The surface this binder covers is a mixed one. Nonpolar strand and loop residues form its middle, lysines supply positive charge on one side, and a run of aspartates in a nearby loop supplies negative charge. The target is a PTS EIIB type-2 domain-containing protein, and the binder is a nanobody. Everything below comes from computation: nobody has made or tested any of these binders, and every effect on binding is a prediction.

Target sequence: MAQILLGTVTLRIGLWRRCGTSIRKTDRRSDMTERVTKTASDVKLIVFACEAGMGSSLMGANQLKKMVKKAKLGIAVVHRPVGQLADDADVIVVHQGLAKQAREKVPTAAIVPFVLFMNDPSVKQLVATLKAGEPVVSKI

Starting nanobody: DVQLQASGGGSVQAGGSLRLSCVASQNIMNFGTVGWYRQVPGSQRERVALIVEDQALAAGSVEGRFTISRDNAKNSIYLQMNNLKPEDSAVYYCRAQDYGEYWGQGTQVTVSS

A model of the two together, with the target as the first chain:
């Protein structure tokens, strides 16, 4: 007589797989010996990236877009969630909490982390660097 | 799902011109970025030209020679390639991106000296 195991339904535990992406790998070498550097004339697309949040992130992207247009740089600025970053970006402006993820996902881009969604000093410095025709060096 | 159909490639002598077309199965205005990339065997795809919102951009290597445009009524993106050089020989792919990423099947461009 086959005994059915009803308990299996109630004992469904533990199939919780963690996402196995541990970065505990220590790290350390997150600082590569050479940082990505983009010649100012080669920067055509800046991507402003954050998590899939909306309001503050979109406002930051729009402020950057206005600064770039006012500086007459001829550079396009778009907003994307970090999960949709792709290698079309020359510079990625990204919240500091996501900067390492952006670096790993698009190793060819210069990464500029920000802390403030509006009026961030690093974002202002990026625009000034491009306006001066100086290279953009990835901050990580 | 979105389908992109690329066409217009072919063989041409250096100095010649070609116009590539890419037709989308959906309204192309739904995409934040559309563009053209190219790939030579053994190399990574490289960006050639984009339209982001209403702004057209071209890679430095083709600036002044290639022009990207779109026709929203025909759901189409175009790449006009002038003054072609042998180093422009590649498979050209159109791409559309918003929350997803979609590629055309490619069209071969061959420029002979």
């Amino acid at each position: 007589m086959a005994q059915i195991l009803l308990g299996t339904v109630t004992l469904r535990i533990g199939l919780w797989r963690r996402c196995g992406t541990s970065i505990r790998k220590t790290d350390r070498r997150s600082d590569m010996t050479e940082r990505v550097t983009k010649t100012a004339s080669d920067v055509k697309l800046i991507v402003f990236a954050c998590e899939a949040g909306m309001g503050s992130s979109l406002m930051g992207a729009n402020q950057l877009k206005k600064m770039v247009k006012k500086a007459k740089l001829g550079i396009a600025v778009v907003h994307r969630p970090v999960g949709q970053l792709a290698d079309d970006a020359d510079v990625i402006v990204v919240h500091q909490g996501l900067a390492k993820q952006a670096r790993e996902k698009v190793p060819t881009a210069a990464i500029v982390p920000f802390v403030l969604f509006m009026n961030d000093p690093s974002v202002k410095q990026l625009v000034a660097t491009l306006k001066a025709g100086e290279p953009v060096v990835s901050k990580i | 799902d979105v389908q992109l159909q690329a066409s217009g490639g072919g063989s041409v002598q250096a100095g010649g011109s070609l116009r590539l077309s890419c037709v989308a199965s959906q309204n192309i205005m739904n995409f934040g970025t559309v563009g053209w990339y190219r790939q030579v065997p053994g190399s990574q795809r490289e960006r050639v030209a984009l339209i982001v919102e209403d702004q057209a951009l071209a890679a430095g290597s083709v600036e002044g020679r290639f022009t990207i445009s779109r026709d929203n009524a025909k759901n189409s993106i175009y790449l006009q390639m002038n003054n072609l050089k042998p180093e422009d020989s590649a498979v050209y792919y159109c791409r559309a991106q918003d929350y997803g990423e979609y590629w055309g099947q490619g069209t071969q461009v061959t420029v002979s000296s």

This starting design is the first baseline. In its modelled complex, the framework residue Arg47 packs against target Lys44, hydrogen-bonds to the backbone of target Asp88 and pairs with the opposite charge of target Asp90. Another framework residue, Glu63, forms a salt bridge with Lys44. Each step mutates the current baseline. A mutation is kept only if the new design outranks it.

## Step 1: R95A and D98W

Problem: Arg95 and Asp98 both sit in CDR3. What happens when the first becomes a small Ala and the second a large Trp?

Solution: R95A with D98W strongly underperforms the baseline in silico, so neither is kept. Arg95 had only light contact with target Ala86, Asp87 and Asp88, and Asp98 only brushed Gln84. The new complex has no pose reliable enough to read. Trp's bulk may be hard to place here, but the pair cannot be separated.

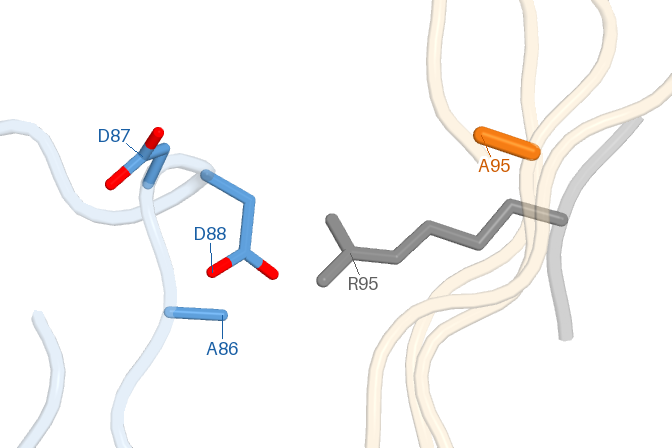
R95A in close-up, with the old side chain gray, the new one orange and target residues Ala86, Asp87 and Asp88 blue. Each close-up shows one of several predicted models, with close polar atoms joined by dashes; a bond that most other predictions lack is treated as absent in the text.

## Step 2: L57P and R95S

Problem: Can CDR2 take a Pro at Leu57 while CDR3 takes a small polar Ser at Arg95?

Solution: L57P and R95S together are predicted to leave affinity about where it was, and the baseline stands. Leu57 had packed on target Lys44 and Ala76, while Arg95 made light contacts. Neither replacement holds a steady contact, and the nanobody settles into a different pose. The contacts do not show what makes up for the loss.

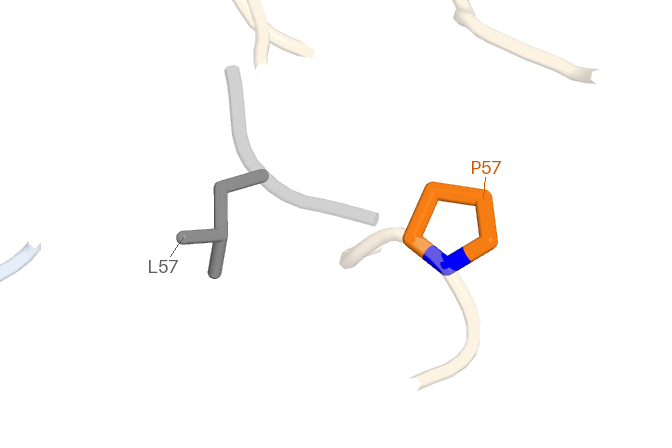
L57P with the old binder laid onto the new pose, where no target residue lies close enough to be drawn.

## Step 3: V52E and L57P

Problem: L57P returns, now beside a second CDR2 mutation, V52E. Does a charged side chain suit position 52?

Solution: This pair is predicted to destabilize the complex strongly, and the baseline is unchanged. Val52 had packed on target Leu45 and Val78, both nonpolar. No trustworthy pose shows where Glu52 goes. A likely reason is that a charge fits poorly against that greasy pair, especially as L57P was roughly neutral in other company.

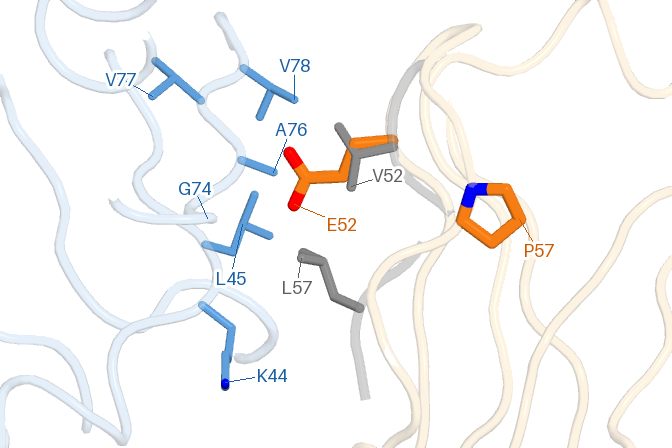
V52E and L57P laid onto the earlier pose, near target Lys44, Leu45, Gly74, Ala76, Val77 and Val78.

## Step 4: L57E and A58V

Problem: Target Lys44 is positive. Would a negative Glu at CDR2 position 57 suit it, with Val replacing Ala at neighbouring position 58?

Solution: L57E plus A58V is expected to reduce affinity greatly, so both are dropped. Leu57 packed on Lys44 and also on Ala76, while Ala58 touched Lys44 only lightly. The model gives no dependable new contacts. Possibly the charge costs more beside nonpolar Ala76 than it earns near Lys44, though A58V may contribute.

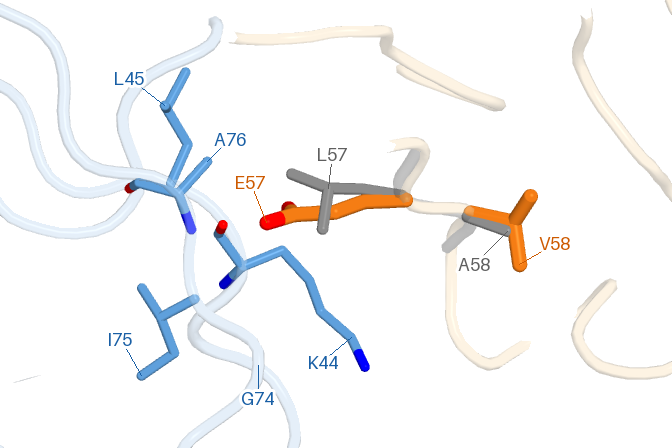
L57E and A58V laid onto the earlier pose, near target Lys44, Leu45, Gly74, Ile75 and Ala76.

## Step 5: V52I and Y99R

Problem: V52I is a gentle change in CDR2, while Y99R swaps an aromatic ring in CDR3 for a positive charge. How do they fare together?

Solution: Far below the baseline in silico, so neither mutation is carried forward. Val52 packed on target Leu45 and Val78, and Tyr99 packed on target Gln84. The new pose is too uncertain to interpret. Since Ile resembles Val, losing the aromatic ring is the likelier cause, but the pair leaves this open.

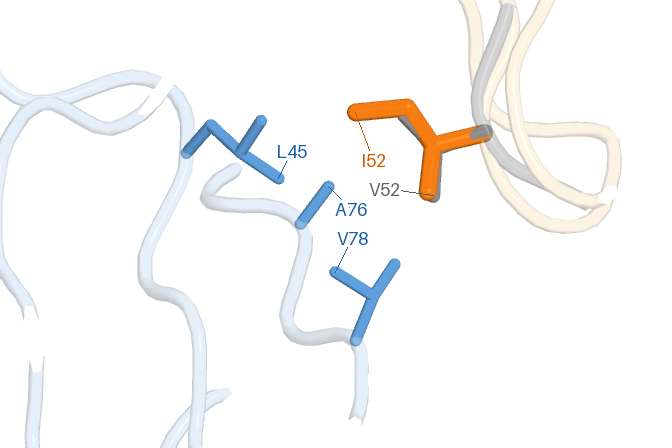
V52I laid onto the earlier pose, near target Leu45, Ala76 and Val78.

## Step 6: G32L and L57V

Problem: Gly32 in CDR1 has no side chain to offer. What if it becomes Leu, while Leu57 in CDR2 is trimmed to Val?

Solution: G32L with L57V outperforms the baseline in silico, and both are carried forward. Gly32 had no steady contact, whereas Leu32 lightly touches target Arg80 and Gln84. Position 57 shifts from packing on Lys44 and Ala76 to packing on Ile75 and Ala76. Gln55 also gains a hydrogen bond to the backbone of target Val77. The gain plausibly reflects this added contact, shared between the two mutations.

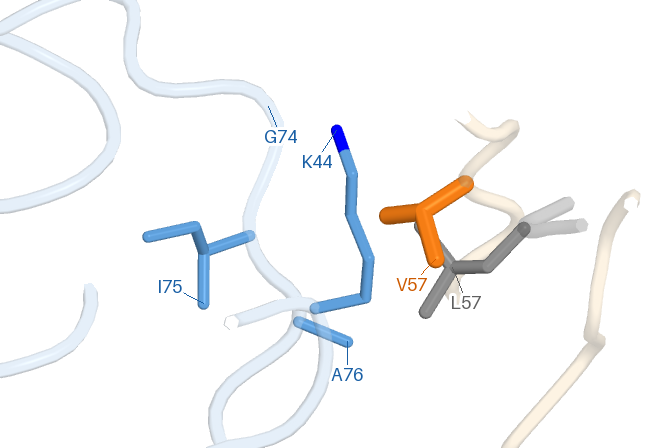
L57V beside target Lys44, Gly74, Ile75 and Ala76.

## Step 7: T33S and A56G

Problem: Both mutations remove a methyl group, T33S in CDR1 and A56G in CDR2. Does trimming matter?

Solution: The trimmed design is predicted to stabilize the complex by a large margin, making Ser33 and Gly56 part of the new baseline. Thr33 packed on and hydrogen-bonded to target Asp88, and Ser33 keeps the hydrogen bond. Position 56 has no steady contact before or after. Elsewhere, Leu50 now packs on target Leu45 and Gln97 on Ala86. Smaller side chains may let the loops settle closer, but neither mutation can be credited alone.

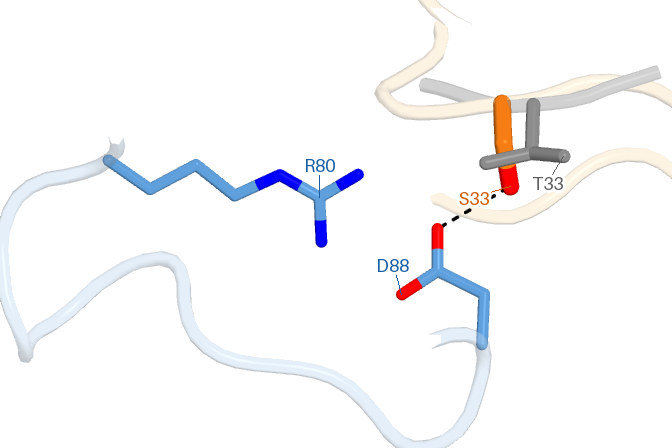
T33S beside target Arg80 and Asp88.

## Step 8: A59G and R95L

Problem: Arg95 now forms a salt bridge with target Asp87. Can a nonpolar Leu stand in, alongside A59G in CDR2?

Solution: A59G and R95L strongly underperform in silico, and the baseline holds. Ala59 only brushed target Lys44, so the salt bridge is the larger contact at stake, although no reliable pose shows what replaces it. Leu cannot pair with a negative Asp, which probably hurts. R95S was tolerated earlier, but Arg95 had no salt bridge then.

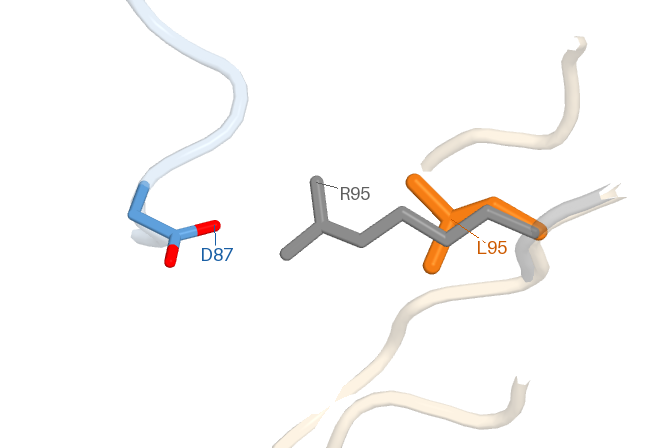
R95L laid onto the earlier pose, near target Asp87.

## Step 9: L50I and Q55L

Problem: Two CDR2 residues change: Leu50 to its isomer Ile, and polar Gln55 to nonpolar Leu. Is shape or polarity important here?

Solution: Affinity is expected to drop sharply with L50I and Q55L, so the baseline stays. Leu50 packed on target Leu45, which Ile50 touches only lightly. Leu55 still packs on Ala76 but loses the hydrogen bond to the backbone of Val77, and Val57 no longer packs on Ile75. Leu has no polar group to make that bond, which may be part of the cost.

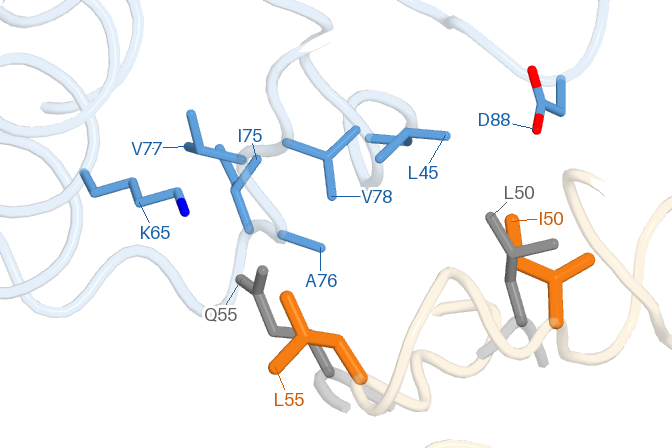
L50I and Q55L near target Leu45, Lys65, Ile75, Ala76, Val77, Val78 and Asp88.

## Step 10: R95F, Q97N and Y99R

Problem: Three CDR3 residues change at once: R95F, Q97N and Y99R. Can the loop be rebuilt this way?

Solution: The triple mutant is predicted to destabilize the complex severely, and none of it is kept. Arg95 gives up its salt bridge with target Asp87, and Phe95 packs on Asp88 instead. Gln97 had packed on Ala86, but Asn97 makes only light contacts. Tyr99 had packed on and hydrogen-bonded to Gln84, which Arg99 merely brushes. CDR2 contacts with Leu45, Val77 and Ile75 go too. Losing the charge pair is one plausible cause among several.

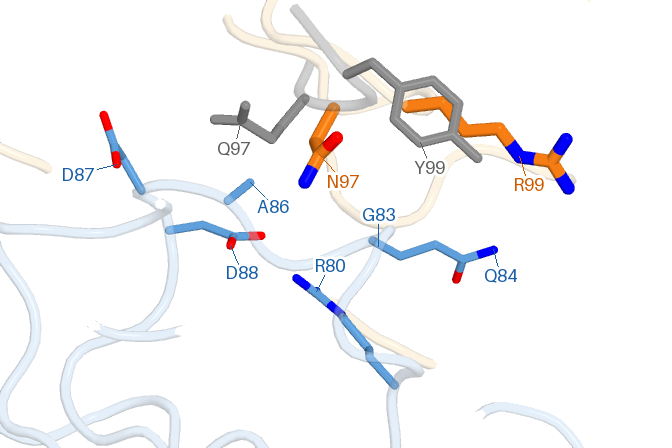
Q97N and Y99R near target Arg80, Gly83, Gln84, Ala86, Asp87 and Asp88.

## Step 11: L50E and V57L

Problem: In CDR2, L50E introduces a charge and V57L restores the original Leu. Does the surface accept them?

Solution: L50E plus V57L falls far short of the baseline in silico, which therefore remains. Leu50 packed on target Leu45, and Val57 on Lys44, Ile75 and Ala76. No new pose is clear enough to compare. Placing a negative charge against nonpolar Leu45 is the likelier problem, though V57L is not cleared.

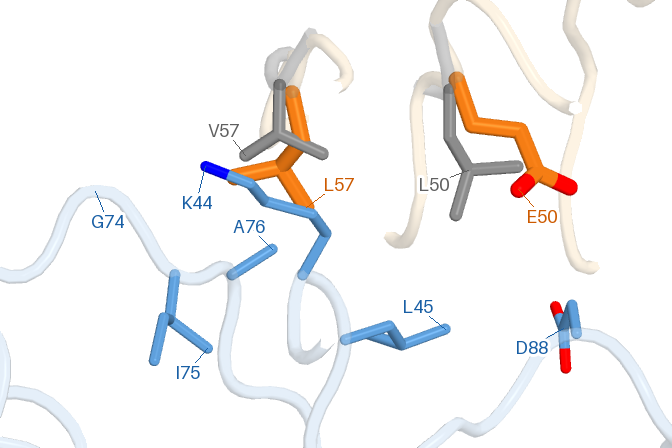
L50E and V57L laid onto the earlier pose, near target Lys44, Leu45, Gly74, Ile75, Ala76 and Asp88.

## Step 12: A58Y and Q97V

Problem: Would a large aromatic Tyr at CDR2 position 58 reach more of the target, with Q97V in CDR3?

Solution: A58Y with Q97V is expected to reduce affinity, and the baseline is kept. Tyr58 touches target Lys44 as lightly as Ala58 did, and Val97 only brushes Ala86, where Gln97 had packed. Glu53 gains a salt bridge with Lys65, but CDR2 contacts with Leu45, Val77 and Ile75 disappear. The bulk of Tyr may disturb its neighbours without paying its way.

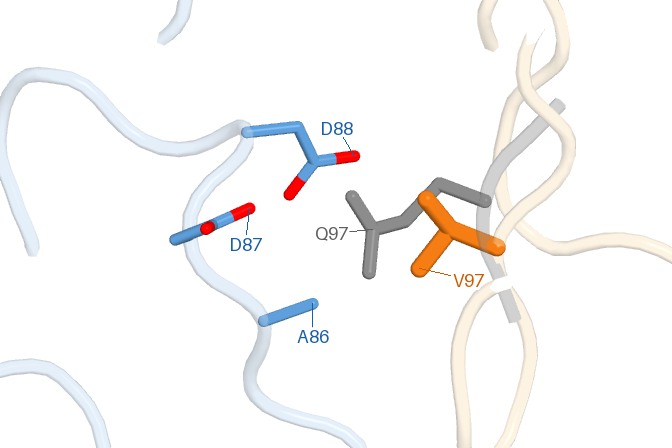
Q97V near target Ala86, Asp87 and Asp88.

## Step 13: V52T and A58D

Problem: Thr is close to Val in size but more polar. Does V52T work in CDR2 beside A58D?

Solution: V52T and A58D leave the design well behind the baseline in silico, and both are discarded. Val52 packed on target Leu45 and Val78, and Ala58 lightly touched Lys44. The mutant's own contacts cannot be read with confidence. Extra polarity against the two nonpolar residues is a reasonable suspect, but A58D changed as well.

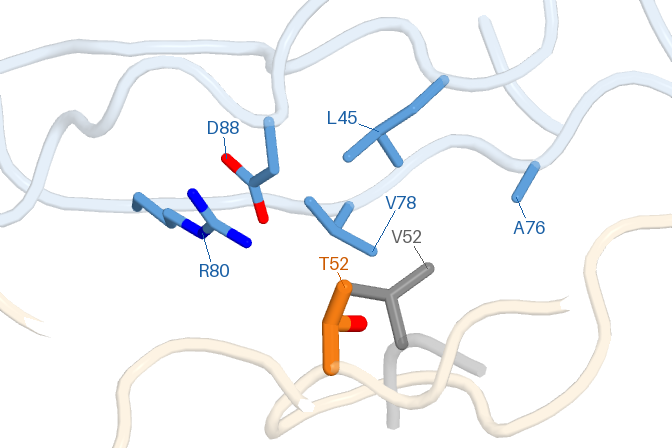
V52T near target Leu45, Ala76, Val78, Arg80 and Asp88.

## Step 14: V34M, Q97V and D98T

Problem: Q97V returns with new partners, V34M in CDR1 and D98T in CDR3. Does the company change the result?

Solution: This combination outperforms the baseline in silico, so Met34, Val97 and Thr98 are all carried forward. The contacts do not explain why. Position 34 has no steady contact before or after. Val97 touches target Ala86 and Asp88 lightly, where Gln97 had packed on Ala86, and Thr98 loses Asp98's slight contact with Ala86. Val52 no longer packs on Leu45, nor Val57 on Ile75, and Gln55 loses its hydrogen bond to Val77.

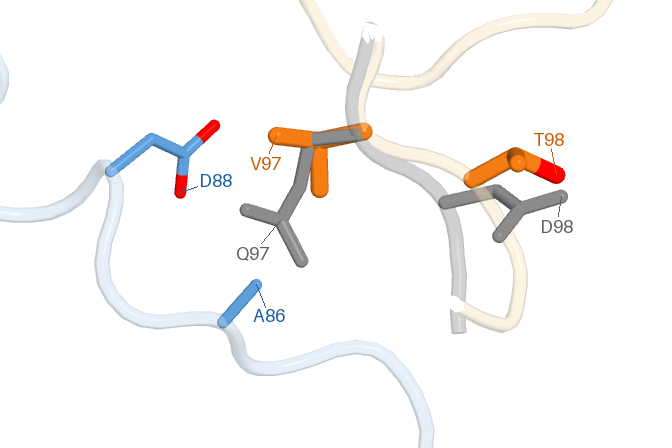
Q97V and D98T with the old binder laid onto the new pose, near target Ala86 and Asp88.

## Step 15: E53D and V97S

Problem: Asp carries the same charge as Glu on a shorter side chain. Is E53D in CDR2 equivalent, with V97S in CDR3?

Solution: E53D and V97S are predicted to destabilize the complex, and the baseline stays put. Glu53 formed a salt bridge with target Lys65 and packed on Val78, while Asp53 only brushes Val78. Ser97 keeps light contacts with Ala86, Asp87 and Asp88. Gln55 and Val57 regain contacts with Val77, Ile75 and Ala76, yet the design still ranks lower. Asp's shorter reach probably matters.

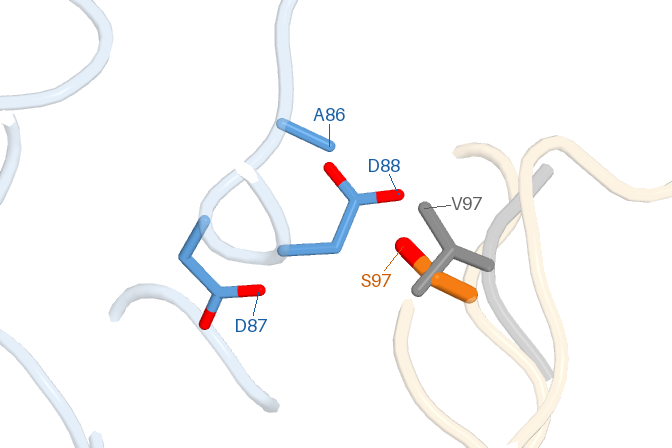
V97S near target Ala86, Asp87 and Asp88.

## Step 16: L32Y, V57A and R95L

Problem: What if Leu32 in CDR1 becomes Tyr, Val57 in CDR2 shrinks to Ala and Arg95 in CDR3 becomes Leu?

Solution: The three mutations are expected to reduce affinity greatly, so none survives. Tyr32 packs on target Arg80 and Gln84 just as Leu32 did, and Ala57 still packs on Lys44. CDR2 even gains packing, Leu50 on Lys44 and Val52 on Leu45. The clear loss is at position 95, where Leu makes no steady contact in place of the salt bridge with Asp87. That missing charge pair is the likeliest reason.

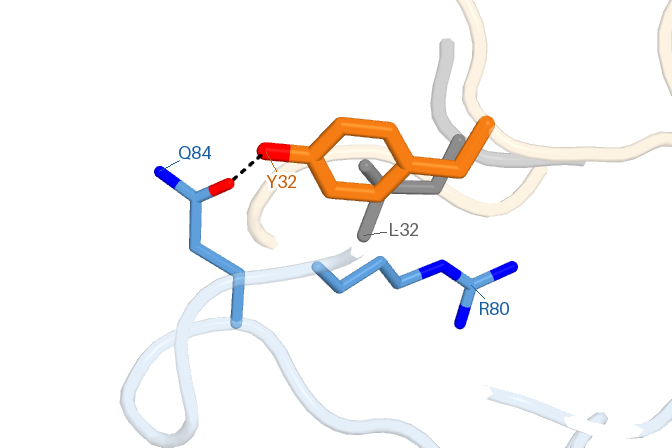
L32Y near target Arg80 and Gln84.

## Step 17: L50K, V52F and R95H

Problem: L50K and V52F alter CDR2, and R95H alters CDR3. Can a positive charge, an aromatic ring and a His take over here?

Solution: Together they strongly underperform in silico, and the baseline is retained. Leu50 packed on target Leu45, Val52 on Val78, and Arg95 paired with Asp87. No credible pose shows the replacements. A charged Lys facing nonpolar Leu45 is one likely fault, but three simultaneous changes hide their separate shares.

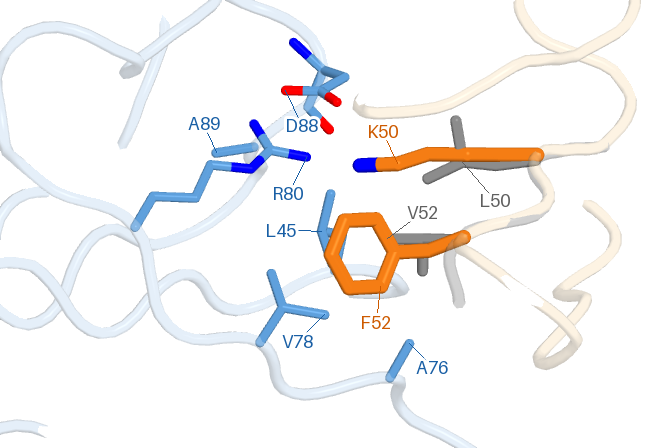
L50K and V52F laid onto the earlier pose, near target Leu45, Ala76, Val78, Arg80, Asp88 and Ala89.

## Step 18: L32Y and L50F

Problem: Do aromatic rings improve on Leu at both CDR1 position 32 and CDR2 position 50?

Solution: L32Y with L50F is predicted to destabilize the complex, and the baseline is unchanged. Tyr32 again packs on target Arg80 and Gln84. Phe50 packs on Lys44, Leu45 and Ala76, where Leu50 packed on Leu45 alone, and Val52 regains Leu45. More contact with a lower rank is something the contacts leave unexplained.

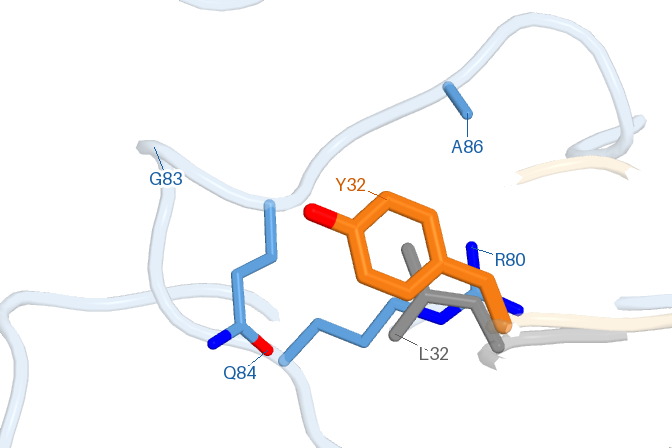
L32Y near target Arg80, Gly83, Gln84 and Ala86.

## The final design

The best design overall is the one from step 14. It carries G32L, T33S, V34M, A56G, L57V, Q97V and D98T, and is predicted to bind far better than the starting nanobody.

Final nanobody: DVQLQASGGGSVQAGGSLRLSCVASQNIMNFLSMGWYRQVPGSQRERVALIVEDQGVAAGSVEGRFTISRDNAKNSIYLQMNNLKPEDSAVYYCRAVTYGEYWGQGTQVTVSS

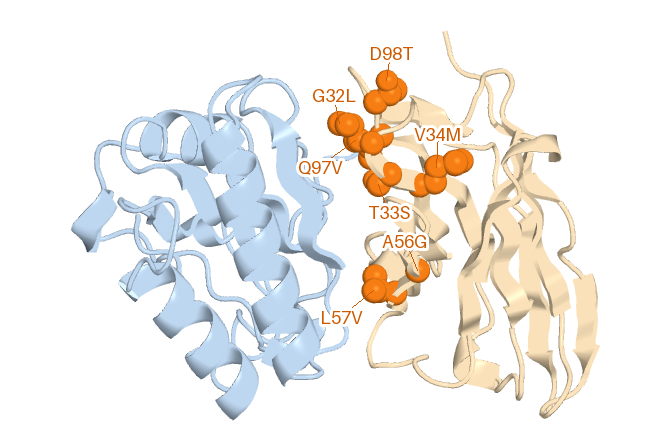
The whole final complex, with the target pale blue, the binder pale orange and the side chains that differ from the start shown as orange spheres.

## What this target wants from a binder

The predictions favor nonpolar side chains of modest size in the middle of the interface. Leu50 and Val52 face target Leu45 and Val78, and every replacement tried there ranked lower, whether charged, polar, aromatic or merely reshaped. All of those came with partners, so the pattern is firmer than any single case. Val57 suits the area around Lys44 and Ala76, where Glu fared badly. Leu32 adds useful packing near Arg80 and Gln84, and Tyr offers no visible gain.

Around that middle, charges should be matched. Arg47 and Arg95 answer target Asp90 and Asp87, while Glu53 and Glu63 answer Lys65 and Lys44. Once Arg95 has its salt bridge, every design that replaces it falls far behind. At position 53, the predictions favor the longer Glu over Asp, though V97S was changed alongside it. Ser33 supplies a small polar contact to Asp88, and Tyr99 is best left alone on present evidence.

What to avoid is charge against the nonpolar middle, bulk at position 58 that brings no new contact, and more negative charge near the aspartates. Glu101 already sits close to Asp87 with the same charge, an untested spot worth exploring. Position 97 is less settled: Val appears in both a lower-ranked and a higher-ranked design, so its value seems to depend on its neighbours.